The target is proteasome assembly chaperone 3 from a Candidatus Bathyarchaeota archaeon.

Target sequence: MSFLERTQEYKGVLFHLRLLTLENAVIAFFYEGEMKLGTLAVSMPMSVEESVSRSSVLLGGRYMVASRILSERLSAHYRKMSLVSFHSTHPEAEALRIYTGILNDLIQSSN

Starting minibinder sequence: DIFDPGELKPDLKGIPTEAEKAYFRRIIANLRQIIRTLRHENSREARRIRIMARLGIGVLSKFV

The two are predicted to dock like this:
């Protein structure tokens, strides 16, 4: 098993992504500074029915929209169930923008 | 191990439909497979992943 890792500094804060691909899932940690677990989200690659959302927040009351967005993107790209831990101390839109940039860089450099 | 859960609330509201329950059962099966795959991995990351998977199973099992 091998983790992929990306780090980006933004205004003096280190933002991290650590990513592990398994046969049946992709697992990602989004965090600032030292690794912390945050809001947990899961997504399947696509909805099996229109009435069923492909993503869910399993735990956490913050960053729900951002966690779902990142989990859905990971799941769609890797065509596997995604499991995401999203931790931040920044406003949701800002954290999402930074983490999306890191994820995009990781995906593009992996292709 | 540092775990900052914030508010430990599921985003699952209302009574799930049978289609939603079937979908949750698929997710639960995949989460169990993650735990099995990582059963002998002792790294901090592997332990955290198993914890996340167990928490997810616990939450979703209430809705199937």
């Amino acid at each position: 098993m091998s983790f992929l890792e990306r780090t980006q500094e933004y205004k003096g804060v280190l933002f991290h992504l650590r990513l592990l691909t398994l046969e049946n899932a992709v697992i990602a940690f989004f965090y600032e500074g030292e690794m912390k677990l945050g809001t947990l989200a899961v997504s399947m690659p696509m909805s099996v029915e229109e009435s069923v959302s492909r993503s869910s927040v399993l735990l956490g009351g913050r960053y729900m929209v951002a966690s779902r967005i990142l989990s859905e993107r990971l799941s769609a790209h890797y065509r596997k169930m995604s499991l995401v831990s999203f931790h931040s101390t920044h406003p949701e839109a800002e954290a999402l923008r930074i983490y999306t940039g890191i994820l995009n860089d990781l995906i593009q450099s992996s292709n | 191990d540092i775990f900052d859960p914030g508010e430990l609330k599921p985003d699952l509201k209302g009574i799930p439909t049978e289609a939603e329950k079937a979908y949750f059962r698929r997710i639960i099966a995949n989460l169990r497979q993650i735990i099995r795959t990582l059963r002998h991995e002792n790294s901090r990351e592997a332990r955290r992943i198993r914890i996340m998977a167990r928490l997810g199973i616990g939450v979703l099992s209430k809705f199937v």

Every structure and outcome described here is a computational prediction, and none has been measured.

## Mutant 1: positions 8 and 52

The binder takes arginine in place of both Leu8 and Met52, and ranks far worse than the parent sequence, here the starting design. Met52, in the second helix, lies against target Phe29, Leu37, Leu40 and Leu83. Arginine gains a hydrogen bond to the backbone of target Gly38 but loses Phe29 and Leu83, which suggests that a charge suits this hydrophobic patch poorly. Binder loop position 8 only grazes the target with either residue, though it may share the blame. Elsewhere, binder Phe3, Glu7 and Glu20 lose contacts. Neither edit is kept.

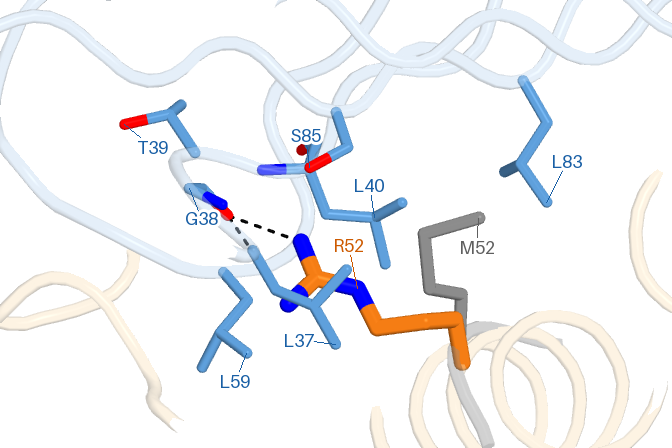
Arginine (orange) in place of binder Met52 (gray), with target residues including Leu37, Gly38, Leu40 and Leu83 in blue. The close-ups each come from a single predicted structure, whose polar contacts are dashed; the text counts only contacts that most of the models share.

## Mutant 2: positions 23 and 34

Isoleucine in place of Tyr23, with tyrosine in place of Ile34, is predicted to be very harmful. Both positions are in the binder's first helix. Tyr23 rests against target Met44, Val48, Val52 and Arg54 and hydrogen-bonds to the Arg54 backbone, while binder Ile34 meets target Leu22, Ala25 and Ile27. The mutant cannot be placed reliably on the target, so its contacts are unknown. Losing a ring at one site or adding one at the other could spoil the fit.

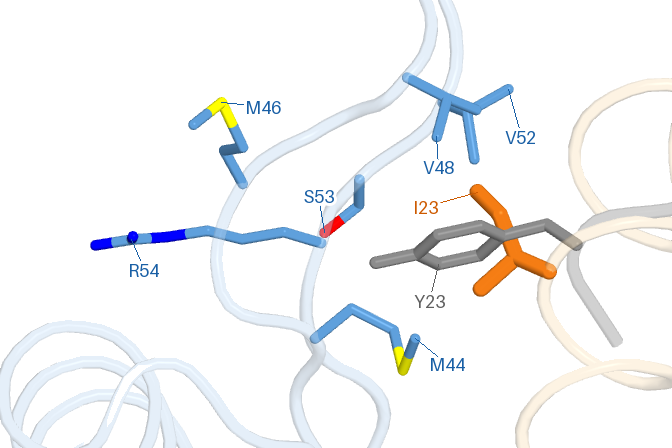
Isoleucine in place of binder Tyr23, overlaid on the parent pose near target Met44, Val48, Val52 and Arg54.

## Mutant 3: positions 24 and 31

With glutamine in place of Phe24 and proline in place of Leu31, the binder ranks far worse. Phe24 has no consistent target contact, whereas Leu31 sits against target Met81 and Leu83. No dependable pose emerges. Proline is the likelier culprit, since it removes that hydrophobic side chain and cannot donate the backbone hydrogen bond a helix needs.

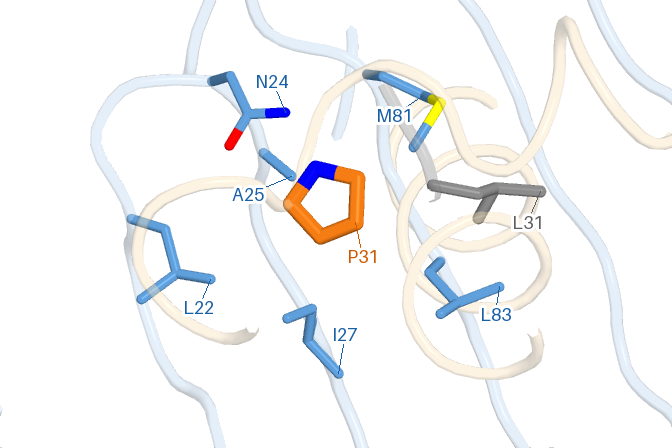
Proline in place of binder Leu31, overlaid on the parent pose near target Met81 and Leu83.

## Mutant 4: positions 7 and 34

Asparagine in place of Glu7 and tyrosine in place of Ile34 together rank far worse. Binder Glu7, in the N-terminal loop, forms backbone hydrogen bonds with target Gly60 and Gly61, which asparagine could in principle keep. The mutant's placement is uncertain, but a second setback with Tyr34 suggests that the ring is too bulky beside target Leu22, Ala25 and Ile27.

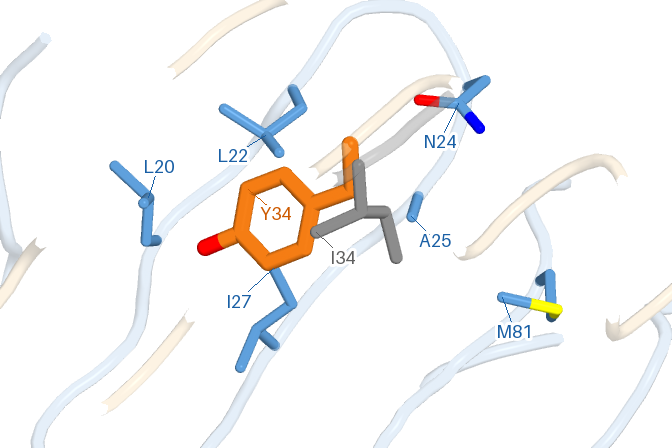
Tyrosine in place of binder Ile34, overlaid on the parent pose near target Leu22, Ala25 and Ile27.

## Mutant 5: positions 8 and 30

Valine in place of Leu8, paired with serine in place of Asn30, is predicted to be very harmful. Binder Leu8 only brushes target Leu59 and Gly60. Asn30, in the first helix, makes a backbone hydrogen bond with target Asn24 and leans on target Met81. Serine may be too short to fill that space, though the mutant yields no trustworthy pose to confirm this.

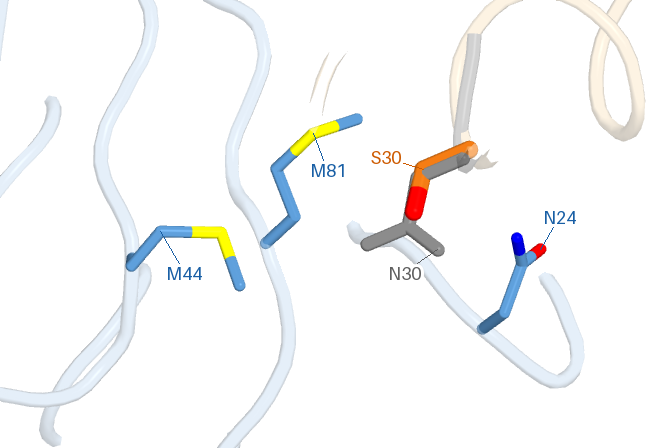
Serine in place of binder Asn30, with target Asn24, Met44 and Met81.

## Mutant 6: positions 23 and 45

This mutant has phenylalanine in place of Tyr23 and leucine in place of Glu45, and it ranks worse. Phe23 stays against target Met44, Val52 and Arg54 but, lacking the hydroxyl, loses Val48 and the hydrogen bond to the Arg54 backbone. In the second helix, Leu45 keeps target Phe3 and adds Phe29 and Met35, while giving up the salt bridge to target Arg18. The added hydrophobic contact apparently does not repay the lost polar interactions, so the parent sequence stands.

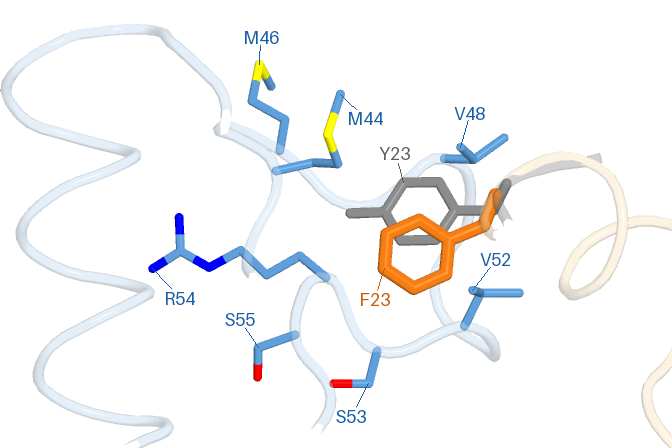
Phenylalanine in place of binder Tyr23, with target Met44, Val48, Val52 and Arg54.

## Mutant 7: positions 12 and 34

Glutamate in place of Leu12, with asparagine in place of Ile34, ranks far worse. Binder Leu12 is a loop residue that skims target Ser56. The new contacts cannot be read with confidence, but asparagine would put a polar amide against nonpolar target Leu22, Ala25 and Ile27. The new negative charge in the loop may also contribute.

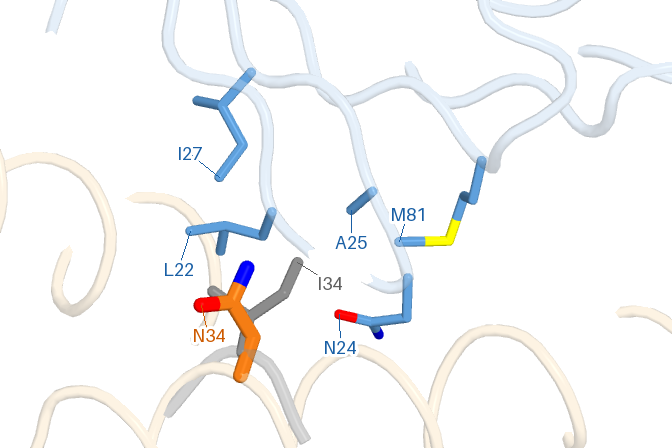
Asparagine in place of binder Ile34, overlaid on the parent pose near target Leu22, Ala25 and Ile27.

## Mutant 8: positions 4 and 49

Valine in place of Asp4 and methionine in place of Ile49 are jointly predicted to be very harmful. Binder Asp4 pairs its loop backbone with that of target Leu37, and Ile49, in the second helix, nestles among target Phe3, Ile27 and Phe29. The mutant has no reliable placement. A flexible methionine may fill that hollow less well than branched isoleucine, or valine may disturb the loop.

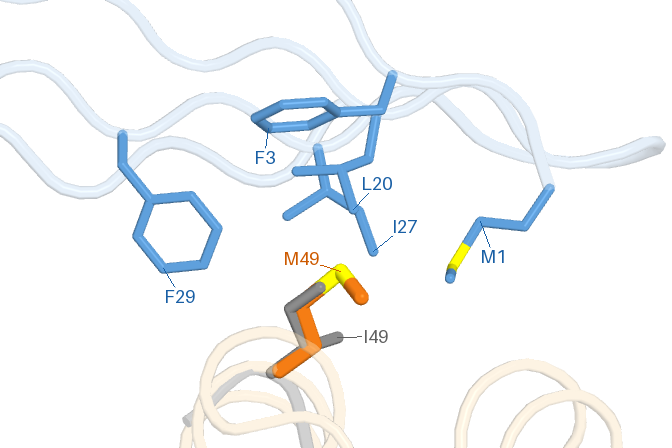
Methionine in place of binder Ile49, with target Phe3, Ile27 and Phe29.

## Mutant 9: positions 34 and 41

With tyrosine in place of Ile34 and proline in place of Glu41, the mutant ranks far worse. Binder Glu41, in the loop between the helices, touches target Met1, and proline could distort that turn. The pose is again unresolved. Tyr34 has now fared badly with three different partners, which strengthens the case against it without isolating it.

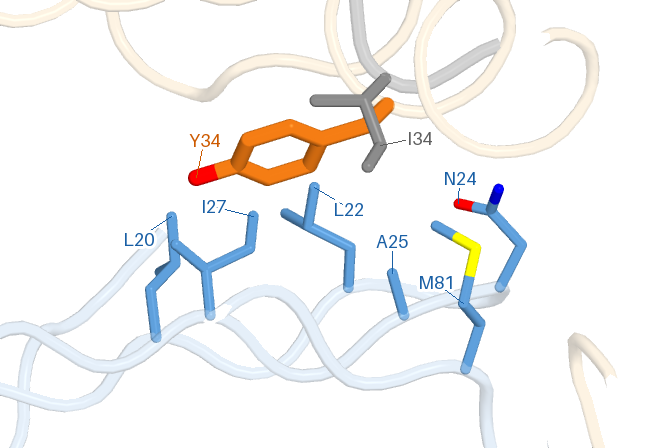
Tyrosine in place of binder Ile34, overlaid on the parent pose near target Leu20, Leu22, Ala25 and Ile27.

## Mutant 10: positions 11 and 31

Methionine in place of Asp11, with tryptophan in place of Leu31, is predicted to be very harmful. Asp11 ties the binder's loop to the target through a backbone hydrogen bond with Val57, contact with Val57 and Met64, and a salt bridge to Arg68. Methionine cannot form that bridge, and tryptophan may crowd target Met81 and Leu83. Without a dependable pose, both explanations remain inferences.

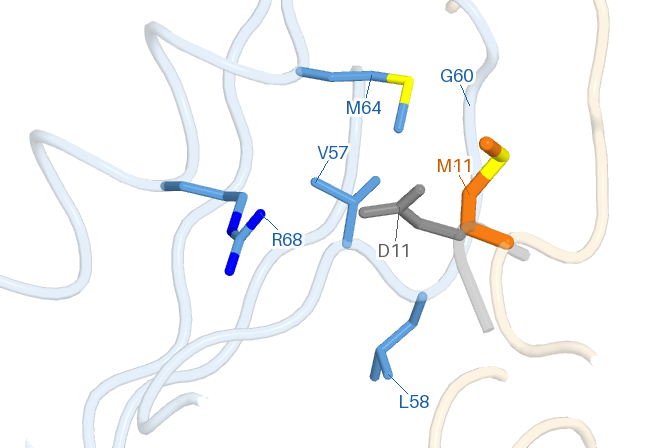
Methionine in place of binder Asp11, with target Val57, Met64 and Arg68.

## Mutant 11: positions 12 and 49

The binder takes histidine in place of Leu12 and tryptophan in place of Ile49, and ranks far worse. Its position on the target becomes uncertain. Leu12 has little contact to lose, so suspicion falls mainly on tryptophan, whose double ring probably overfills the space among target Phe3, Ile27 and Phe29.

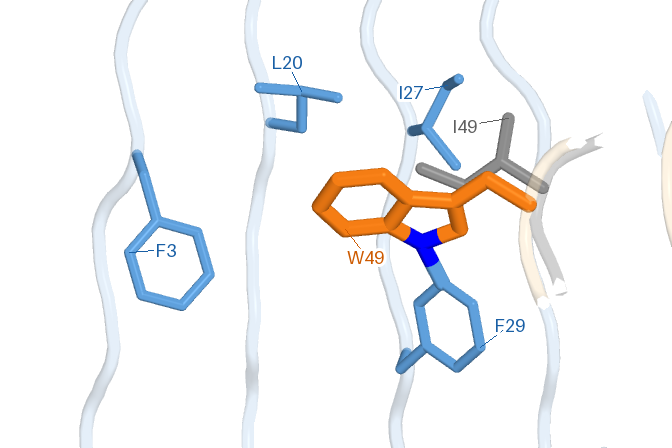
Tryptophan in place of binder Ile49, with target Phe3, Leu20, Ile27 and Phe29.

## Mutant 12: positions 10 and 34

Phenylalanine in place of Pro10, with leucine in place of Ile34, ranks far worse. Binder Pro10 only grazes target Val57 and Leu58, but its rigid ring may shape the loop. Leucine matches isoleucine in size, so any cost at position 34 would probably come from its branching. No credible pose is available to separate these ideas, and the starting design remains the parent sequence.

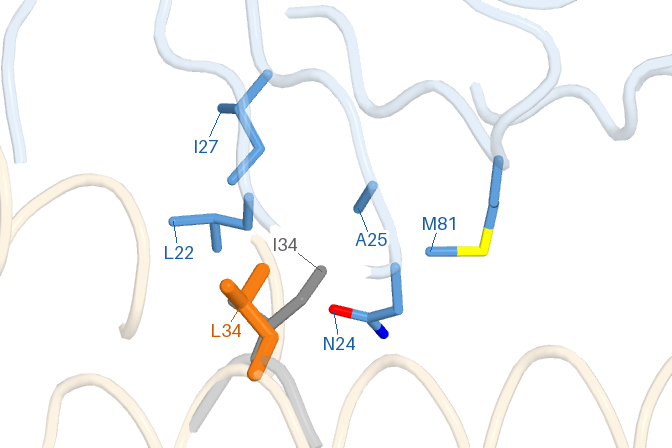
Leucine in place of binder Ile34, overlaid on the parent pose near target Leu22, Ala25 and Ile27.

## Mutant 13: positions 12 and 23

Arginine in place of Leu12, with phenylalanine in place of Tyr23, is predicted to be very helpful. Arg12 makes no lasting target contact, where leucine brushes target Ser56. Phe23 again keeps target Met44, Val52 and Arg54 while losing Val48 and the hydrogen bond. Binder Ile2 also leaves target Lys36, and binder Ile34 leaves target Ile27. These contacts do not explain the gain. One possibility is that arginine suits an exposed loop position better than leucine. Both edits enter the parent sequence.

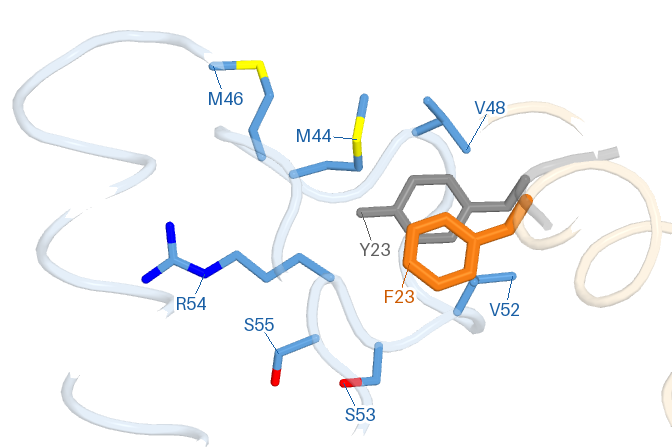
Phenylalanine in place of binder Tyr23, with target Met44, Val48, Val52 and Arg54.

## Mutant 14: positions 7 and 23

With methionine in place of Glu7 and tyrosine in place of Phe23, the mutant ranks better than the new parent sequence. The restored tyrosine regains target Val48 and hydrogen-bonds to the backbones of target Arg54 and Ser55. Binder Glu7 by now only skims target Gly60 and Gly61, and Met7 has no consistent contact. Elsewhere, binder Asn30 gains a hydrogen bond to target Asn24, and binder Ile49 gains contact with target Phe3. The hydroxyl is a plausible source of the improvement, although methionine may contribute. Both edits are carried forward alongside Arg12.

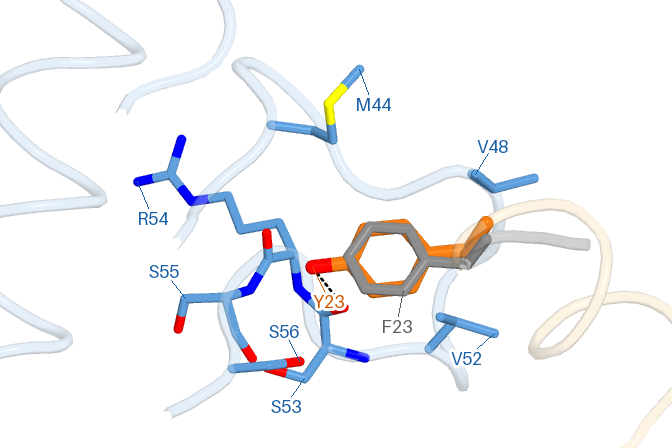
Tyrosine in place of binder Phe23, with target Met44, Val48, Val52, Arg54 and Ser55.

## Mutant 15: positions 45 and 53

Aspartate in place of Glu45, with glycine in place of Ala53, is predicted to be very harmful. The shorter Asp45 keeps target Phe3 and the salt bridge to Arg18, but no longer lies along target Arg18 and Met35. Gly53 loses alanine's light touch on target Leu83 and may loosen the second helix. The binder shifts, its Asn30 loses a hydrogen bond to target Asn24, and its Ala46 parts from target Met1. Neither edit is kept.

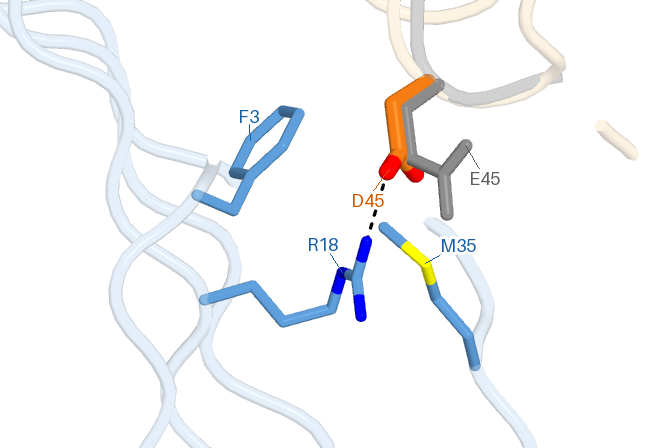
Aspartate in place of binder Glu45, with target Phe3, Arg18 and Met35.

## Mutant 16: positions 2 and 37

Valine in place of Ile2 and aspartate in place of Thr37 together rank far worse. Binder Ile2 has no stable contact, and valine only brushes target Lys36 and Leu37. In the first helix, Thr37 grazes target Leu22, whereas aspartate grazes target Asn24. Binder Asn30, Glu45 and Ala46 each lose an interaction. The slight local changes explain little, though a charge near hydrophobic target Leu22 may be costly, and aspartate tends to weaken helices.

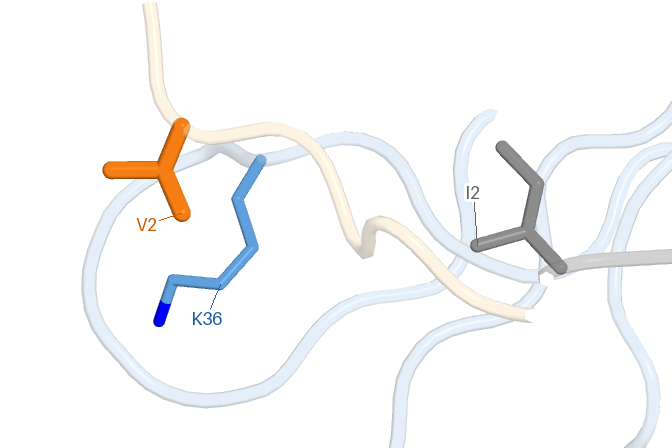
Valine in place of binder Ile2 near target Lys36, with the parent binder overlaid on the mutant's pose.

## Mutant 17: positions 45 and 46

This mutant carries aspartate in place of Glu45 and glycine in place of Ala46, and it ranks worse. Asp45 again holds target Phe3 and the Arg18 salt bridge while losing close packing with target Arg18 and Met35. Glycine reduces alanine's contact with target Met1 to a graze. Keeping the charge therefore does not preserve the ranking, and lost reach, a more flexible helix or both may be responsible. The parent sequence is unchanged.

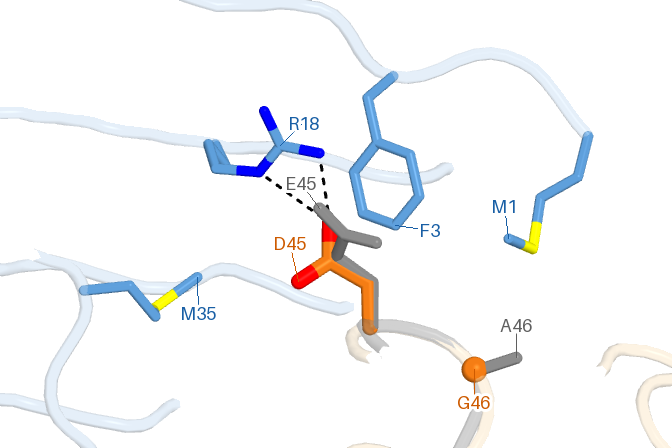
Aspartate in place of binder Glu45 and glycine in place of binder Ala46, with target Met1, Phe3, Arg18 and Met35.

## What the predictions favor

The best design is mutant 14, which ranks far better than the start and has a confidently predicted interface. Its net edits are methionine in place of Glu7 and arginine in place of Leu12.

Final sequence: DIFDPGMLKPDRKGIPTEAEKAYFRRIIANLRQIIRTLRHENSREARRIRIMARLGIGVLSKFV

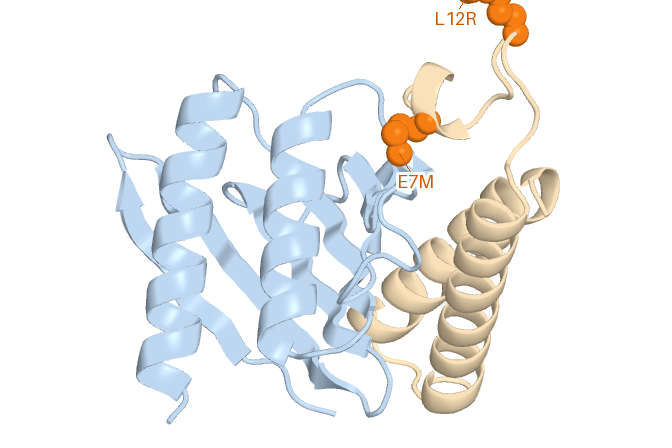
The final complex, with the target in pale blue, the binder in pale orange and the changed side chains, Met7 and Arg12, as orange spheres.

The predictions favor two helices that lay hydrophobic side chains across the target's strands. In the first, binder Ile27, Leu31, Ile34 and Leu38 cover target Val42, Met44, Met81, Leu83, Leu22 and Ala25. In the second, binder Ile49 and Met52 fill the patch around target Phe3, Ile27, Phe29, Leu37 and Leu40, while binder Leu55, Val59 and Leu60 meet target Leu58 and Leu59.

Around this core, the favored residues combine packing with polar bonds. Binder position 23 suits an aromatic ring, probably tyrosine for its bonds to the target backbone. Asparagine at 30 engages target Asn24, and glutamate at 45 has both the charge and the length for target Arg18. Arginine at loop position 12 accompanies the largest gain, despite making no steady contact.

Because the edits come in pairs, warnings about single positions are inferences. The predictions disfavor bulky rings at binder positions 31, 34 and 49, polar or charged replacements at 34, 37 and 52, and proline or glycine within the helices. Even similarly sized substitutes for Ile34 and Ile49 appear only in mutants that rank far worse, so isoleucine remains the favored choice at both.